Biochemist: Which surface does this minibinder cover on its target, an N-acetyltransferase domain-containing protein from Eubacteriales?

Structural biologist: A stretch of beta strands with neighbouring loops and helical residues, mixing hydrophobic and charged side chains. The binder lays its second and third helices across it. All structures and binding effects here are computed, with none measured.

Biochemist: The target sequence is MELVKLTHENLDREHICCAISNNKDIQVIFFAVDNDRIVGIIDFRHTLNDFLKDLGHCGYSVRPSERRKGFATEMLRQLLEIAKKTGMNELHLSVERKNEPAVKTIIRNGGVYERSFEIDGEQADIYRIALSE

The starting binder, our first working design, is MDYFKELEAIAEKVKKIPDPKEAIIKIGEALLKQFASGFLRNGNLNTKKTIVLIMADILEALSKGEEIPNKKKIYKLLEKR

The two are predicted to dock like this:
């Protein structure tokens, strides 16, 4: 499996920014590709604004037919390598507390609890992953 | 209204692309365009990504001449926005 970057040269910039995020200047989108098939999507935001602080630096989804095969863990691992190359010292991830598979993915990649918040009556947590050293 | 006709047109174009890497990029462009087409414009980002990936399953089935899986499930998700 490898992450394939979707560039604005290949995509209508307006459609992408509106669909994934309302901030078109700070988001990079990757497809996760395995055996010439799209198995997932992950977005990366190097900088957090007030809108993004509770969403974290990335969000991912695994193709429903490809779940429970370790792709989420591997997608995050490869994104952390990309984030390190940008000079980031830590990466923040948002997760609903009840989403046990997503919490496991974060912990397997070295996530440490930072803070909690509430959205629509549900508890959500921010984890951080150290990228330096 | 006819989301599956648009997906069928994309599938026909993808069948004609011999380079697998170019085909993946074309699929990705088409899926993100569907994501932004207004019926996905509002809503939860994780739900939007999941819908895009379900559309990838549909495009793959159409490009192979197979039945479209879970039509009702995709319409149900689109209604939630």
């Amino acid at each position: 499996m490898e992450l394939v970057k979707l560039t604005h040269e290949n995509l209508d910039r307006e459609h992408i920014c509106c669909a994934i995020s309302n901030n078109k200047d700070i988001q990079v989108i990757f497809f996760a590709v395995d055996n010439d098939r799209i198995v997932g999507i992950i977005d990366f935001r190097h900088t957090l604004n007030d809108f993004l602080k509770d969403l974290g630096h990335c969000g991912y989804s695994v193709r429903p037919s490809e779940r429970r095969k370790g792709f989420a863990t591997e997608m995050l691992r490869q994104l952390l390598e990309i984030a390190k190359k940008t000079g980031m010292n830590e990466l923040h991830l948002s997760v609903e507390r009840k989403n046990e598979p997503a919490v496991k993915t974060i912990i397997r990649n070295g996530g440490v609890y930072e803070r909690s918040f509430e959205i629509d009556g549900e508890q959500a947590d921010i984890y951080r992953i150290a990228l330096s050293e | 209204m006819d989301y599956f006709k648009e997906l069928e047109a994309i599938a026909e174009k993808v069948k004609k692309i011999p380079d697998p890497k170019e085909a993946i990029i074309k699929i990705g462009e088409a899926l993100l365009k569907q994501f932004a087409s207004g019926f996905l414009r509002n809503g939860n980002l994780n739900t939007k990504k999941t819908i895009v990936l379900i559309m990838a399953d549909i495009l793959e089935a159409l490009s192979k001449g197979e039945e479209i899986p879970n039509k009702k499930k995709i319409y149900k998700l689109l209604e939630k926005r």

What is the net effect on binding of Glu60Arg?

Structural biologist: A predicted loss. Glu60, on the binder's third helix, forms salt bridges with target Arg37 and Arg63. Arginine would put a positive charge beside both, which probably explains why the mutant has no reliable pose.

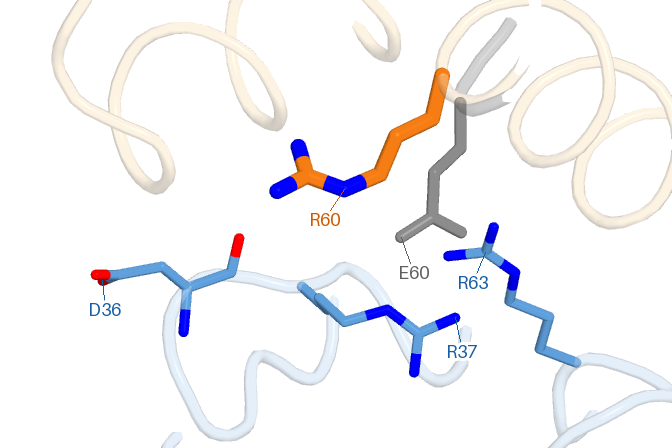
Glu60Arg overlaid on the earlier pose near target Arg37 and Arg63, with the old side chain gray, the new one orange and target residues blue. Throughout, dashed lines are the polar contacts of just the one model drawn; the description keeps to bonds found in a majority of the models.

Biochemist: What is your verdict on Asp57Gln?

Structural biologist: Unfavourable; predicted binding goes down. Asp57, a turn earlier on that helix, makes a salt bridge with target Arg63 and a hydrogen bond with target Ser65. Glutamine is longer and neutral, so it cannot keep the charge pairing. The mutant's placement becomes uncertain.

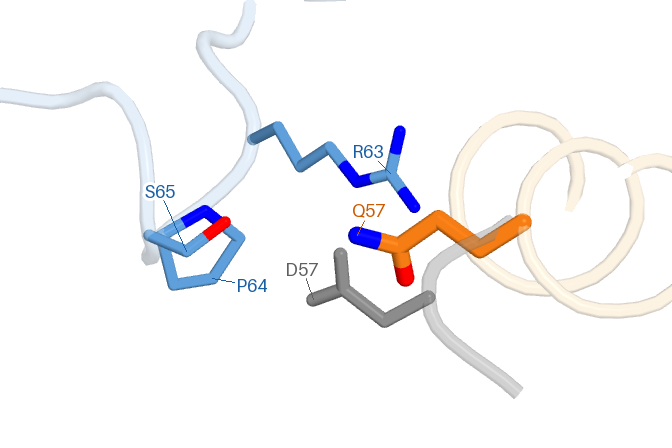
Asp57Gln with target Arg63, Pro64 and Ser65.

Biochemist: How does Glu60Leu change affinity?

Structural biologist: It probably lowers it, and no dependable pose emerges. Leucine brings no repulsion, but it cannot pair with the target's two arginines either. With both replacements at 60 doing worse, I infer that the acid itself is useful.

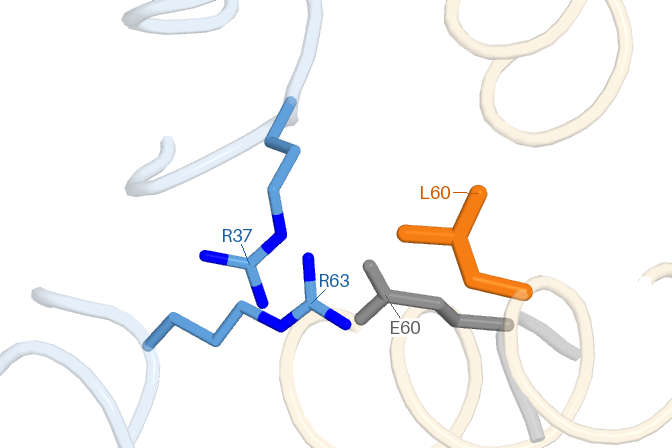
Glu60Leu overlaid on the earlier pose beside target Arg37 and Arg63.

Biochemist: Is binding lower or higher after Phe35Met+Lys49Ser?

Structural biologist: Lower, in the prediction. Phe35, on the second helix, rests against target Ala19 and Ile20. Lys49, on the third, lies along target Ile41 and Gly59, hydrogen-bonds to the Gly59 backbone and pairs with target Asp43. Methionine gives up the ring, and serine the reach and charge. Either could be why the mutant docks unconvincingly.

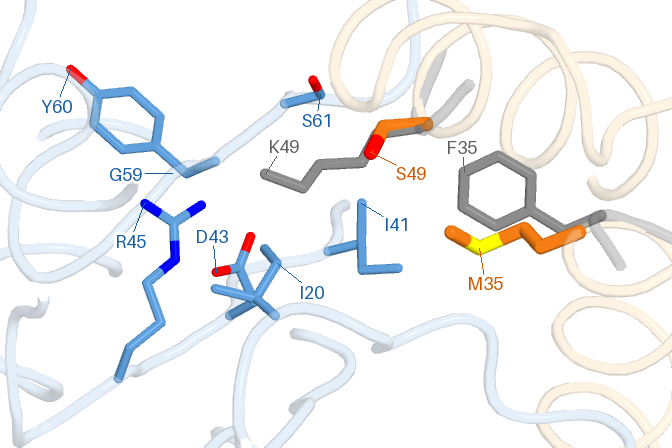
Phe35Met+Lys49Ser with target Ile20, Ile41, Asp43 and Gly59.

Biochemist: In what direction, if any, does Leu32Phe+Leu53Ile move binding?

Structural biologist: Downward, the model says, with no clear pose. Leu32 on the second helix touches target Leu6, Leu11 and Ile16. Leu53 on the third nestles against target Gly40, Ile41, Ser61, Val62 and Arg63. Both replacements stay hydrophobic, so shape may be the trouble, whether the larger ring or isoleucine's branch near the backbone.

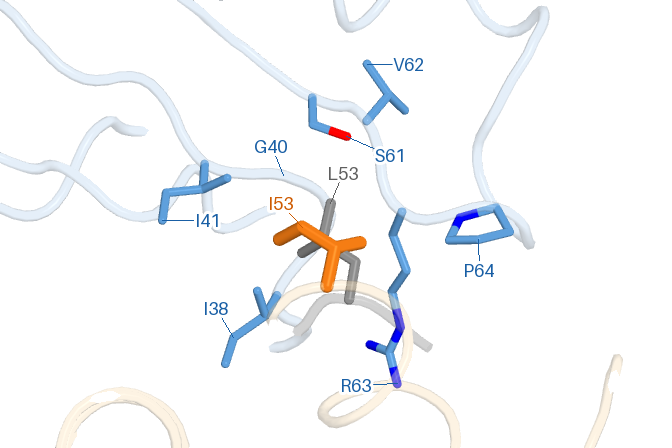
Leu53Ile with target Gly40, Ile41, Ser61, Val62 and Arg63.

Biochemist: True or false: Asn46Phe+Glu60Arg makes a weaker binder.

Structural biologist: True, it is predicted to be much weaker, with no trustworthy placement. Asn46, on the third helix, only grazes target Tyr60 and Ser61. Reversing the charge at 60 already hurts alone, and the larger drop here suggests that a bulky ring at 46 adds to the harm.

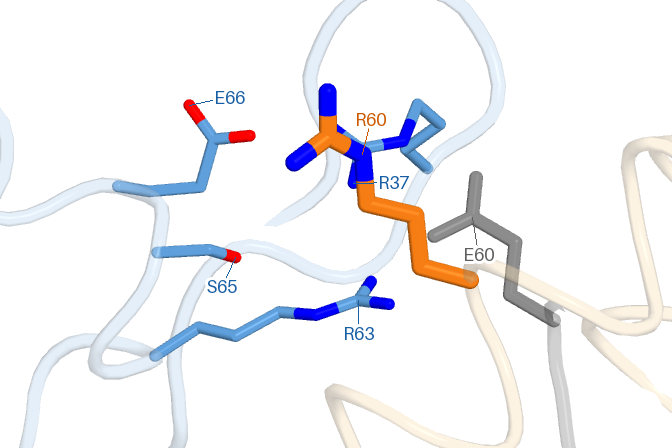
Glu60Arg overlaid on the earlier pose near target Arg37 and Arg63.

Biochemist: What is the net effect of Ala56Arg?

Structural biologist: A large computed loss. Ala56, on the third helix, hydrogen-bonds to target Arg63 through its backbone. The mutant has no convincing pose to inspect, but a long, positive side chain seems a poor neighbour for that arginine.

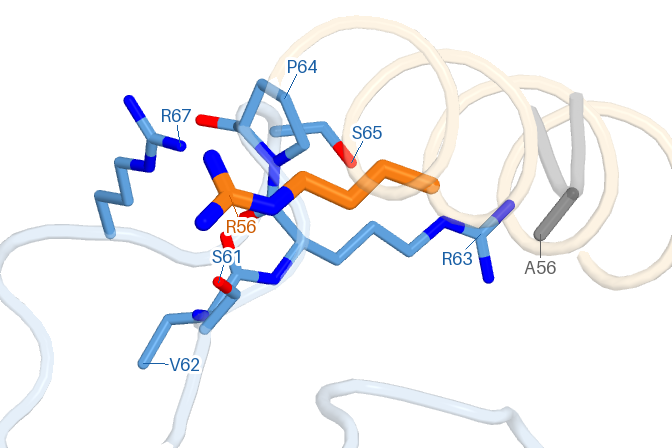
Ala56Arg overlaid on the earlier pose near target Val62, Arg63 and Pro64.

Biochemist: And your verdict on Leu31Val+Ala56Arg?

Structural biologist: Very unfavourable; predicted binding falls sharply and the pose is again unresolved. Leu31, on the second helix, just brushes target Ile38. Arginine at 56 is enough for a large loss alone, so we learn little about the smaller valine.

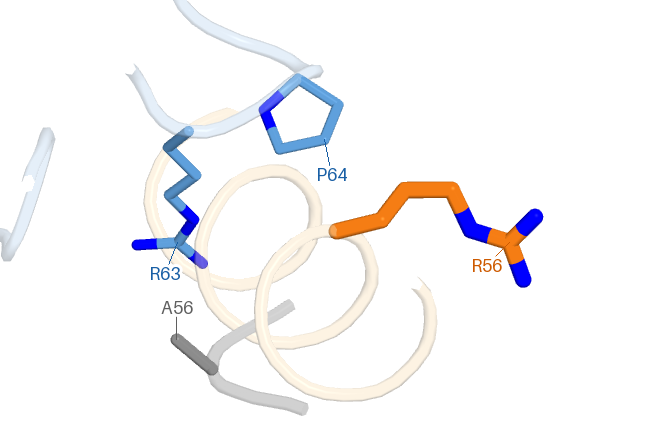
Ala56Arg overlaid on the earlier pose beside target Arg63 and Pro64.

Biochemist: How does Glu29Met+Lys73Glu change affinity?

Structural biologist: It probably raises it a great deal, and this becomes the working design. Glu29, on the second helix, lies against target Asn10; methionine keeps that contact and adds target Leu11, a natural partner for a nonpolar chain. Lys73, on the fourth helix, has no lasting contact, whereas glutamate just reaches target Arg67, where negative charge may help.

Elsewhere, binder Ile25 gains target Val4, Lys49 gains target Tyr60, and Thr50 hydrogen-bonds to target Ser61. Binder Pro20, Ile27 and Leu32 lose their packing against target Asp36, Ile38 and Leu6, respectively. Neither replacement appears alone, so I cannot divide the credit.

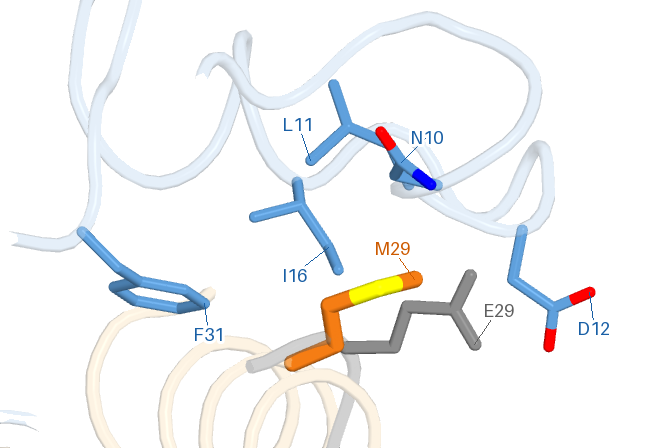
Glu29Met with target Asn10, Leu11 and Phe31.

Biochemist: Is binding lower or higher when we add Lys49Glu+Asp57Asn?

Structural biologist: Far lower, by prediction, and the model cannot settle on a pose. Although Lys49 sits near the like-charged target Arg45, it pairs with target Asp43, which glutamate would repel. Asparagine at 57 keeps the size but forfeits the salt bridges, now made to both target Arg37 and Arg63. Either change could be costly.

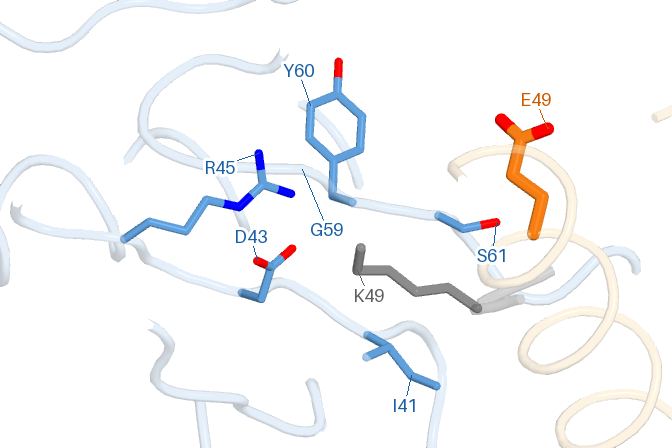
Lys49Glu overlaid on the earlier pose near target Ile41, Asp43 and Arg45.

Biochemist: Which way does Ile24Arg+Leu53Ser move binding?

Structural biologist: Steeply downward in the model, with no credible docking. Ile24, on the second helix, sits against target Val33 and Asp36. Arginine puts charge on that partly hydrophobic contact, while serine would leave much of Leu53's space on the target strands empty. Their shares cannot be separated.

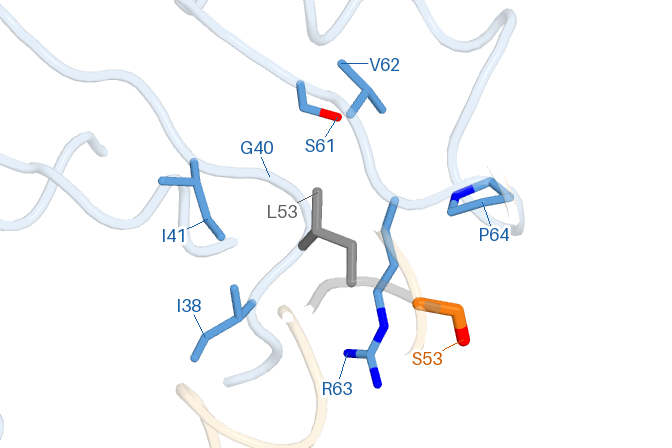
Leu53Ser with target Gly40, Ile41, Val62 and Arg63.

Biochemist: True or false: Pro20Glu weakens binding.

Structural biologist: True, and the predicted loss is large. Pro20, early in the second helix, now only skims target Asp36, and glutamate finds no stable partner. The binder shifts, with Ile25 leaving target Val4 and Leu32 leaving target Phe31. Repulsion from Asp36 or the loss of proline's rigidity might be responsible.

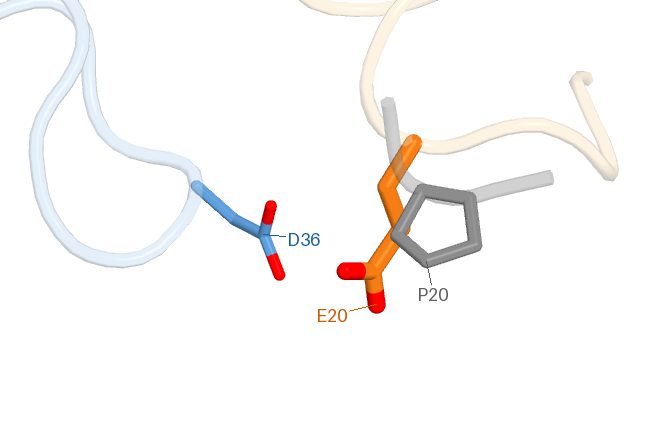
Pro20Glu with target Asp36.

Biochemist: What is the net effect of Ala56Leu?

Structural biologist: A predicted gain, so it joins the working design. Leucine keeps the backbone hydrogen bond to target Arg63 and reaches target Ile38, plausibly covering hydrophobic surface without the charge that arginine brings. Binder Pro20 regains target Asp36 and Ile25 picks up target Phe31, though Asp57 loses its salt bridge to target Arg37.

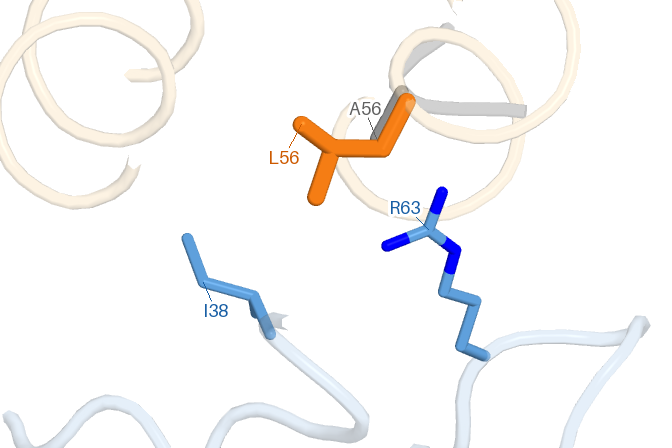
Ala56Leu with target Ile38 and Arg63.

Biochemist: What verdict would you give Lys21Val+Leu45Lys?

Structural biologist: Strongly unfavourable; computed binding drops. Lys21, on the second helix, forms a salt bridge with target Glu2, whereas valine merely grazes target Asp36. Leu45, on the third, lightly touches target Gln27 and Arg45, and lysine there holds no contact. The binder moves, pulling Ile24 off target Val33 and Asp36, and Met29 off target Phe31. The lost charge pair or the new charge near Arg45 could each contribute.

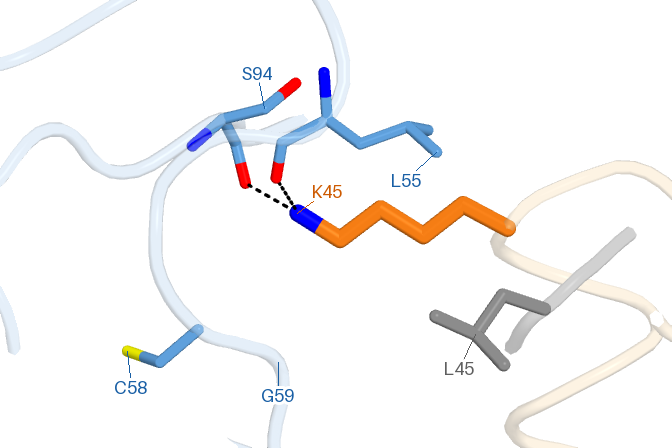
Leu45Lys with the old binder overlaid on the new pose, near target Leu55, Cys58 and Gly59.

Biochemist: How does Leu56Tyr change affinity?

Structural biologist: It probably lowers it substantially. Tyrosine still touches target Ile38, hydrogen-bonds to its backbone and leans on target Arg63, while binder Leu40 gains target Gln27. But the backbone bond to Arg63 disappears, as do the contacts of binder Pro20 with target Asp36 and Met29 with target Phe31. The local contacts hardly explain such a loss; perhaps the ring is too bulky for the binder to seat well.

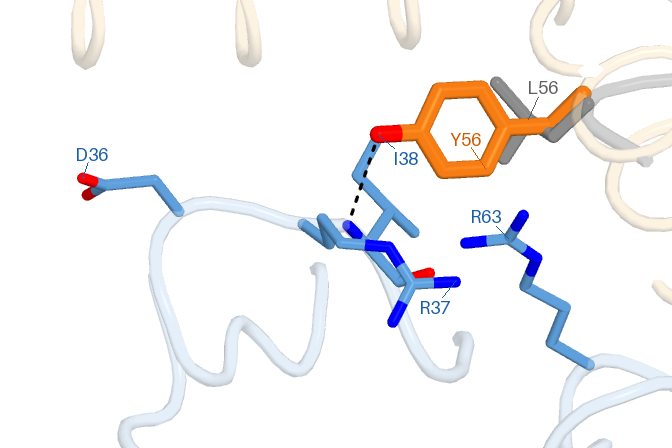
Leu56Tyr with target Ile38 and Arg63.

Biochemist: Is binding lower or higher after Asp57Glu?

Structural biologist: Much lower, as modelled. Glutamate keeps the salt bridge to target Arg63 and a hydrogen bond to target Ser65, and adds contact with target Pro64, but loses the bond to Ser65's backbone. Binder Ile54 comes off Pro64, and Ile24 off target Val33 and Asp36. Taking glutamine into account too, I infer that aspartate's short reach matters and charge alone is insufficient.

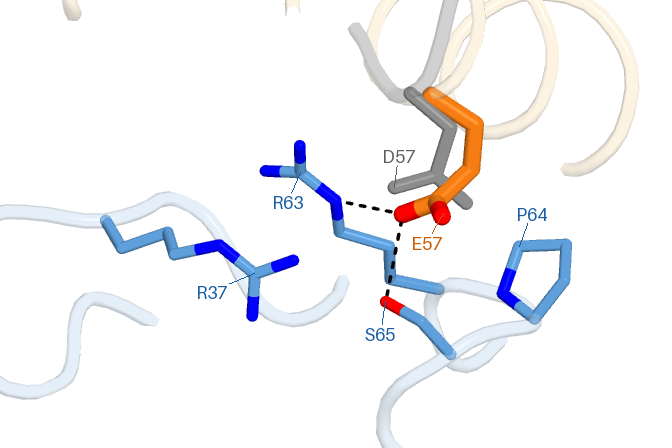
Asp57Glu with target Arg63, Pro64 and Ser65.

Biochemist: Which design comes out best overall?

Structural biologist: The one carrying Glu29Met+Lys73Glu+Ala56Leu, predicted to bind far better than the start, with a confidently modelled interface.

Its sequence is MDYFKELEAIAEKVKKIPDPKEAIIKIGMALLKQFASGFLRNGNLNTKKTIVLIMLDILEALSKGEEIPNKKEIYKLLEKR

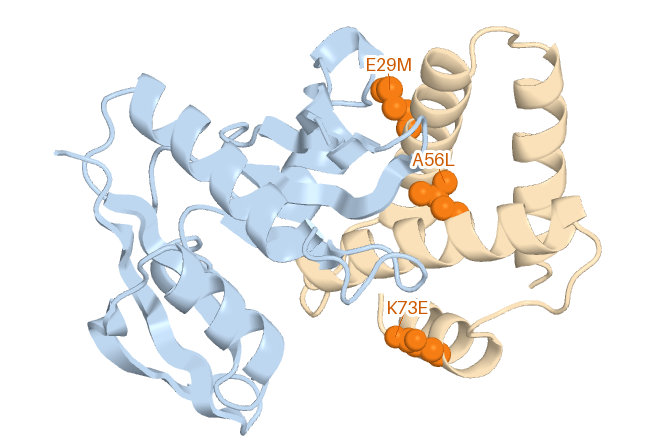
The final complex, with the target pale blue, the binder pale orange and the side chains at 29, 56 and 73 as orange spheres.

Biochemist: So what does this target want from a binder?

Structural biologist: The predictions favour acids on the third helix: a short aspartate at 57 for target Arg63 and Ser65, and glutamate at 60 for target Arg37 and Arg63. Position 56 does best with a medium-sized hydrophobe, leucine, against target Ile38. Leu53 against the strands and Lys49 beside target Asp43 also look worth keeping, though both are changed only in double mutants.

On the second helix, they favour keeping Pro20. The best model also has Lys21 paired with target Glu2, and nonpolar Ile24, Ile25, Met29 and Leu32 across target Val33, Val4, Leu11 and Phe31. Methionine at 29 and glutamate at 73 are supported only as a pair.

The things to avoid, on these predictions, are positive charge near the target's Arg37 and Arg63, losing the acid at 60, a longer side chain at 57, tyrosine at 56 and glutamate at 20.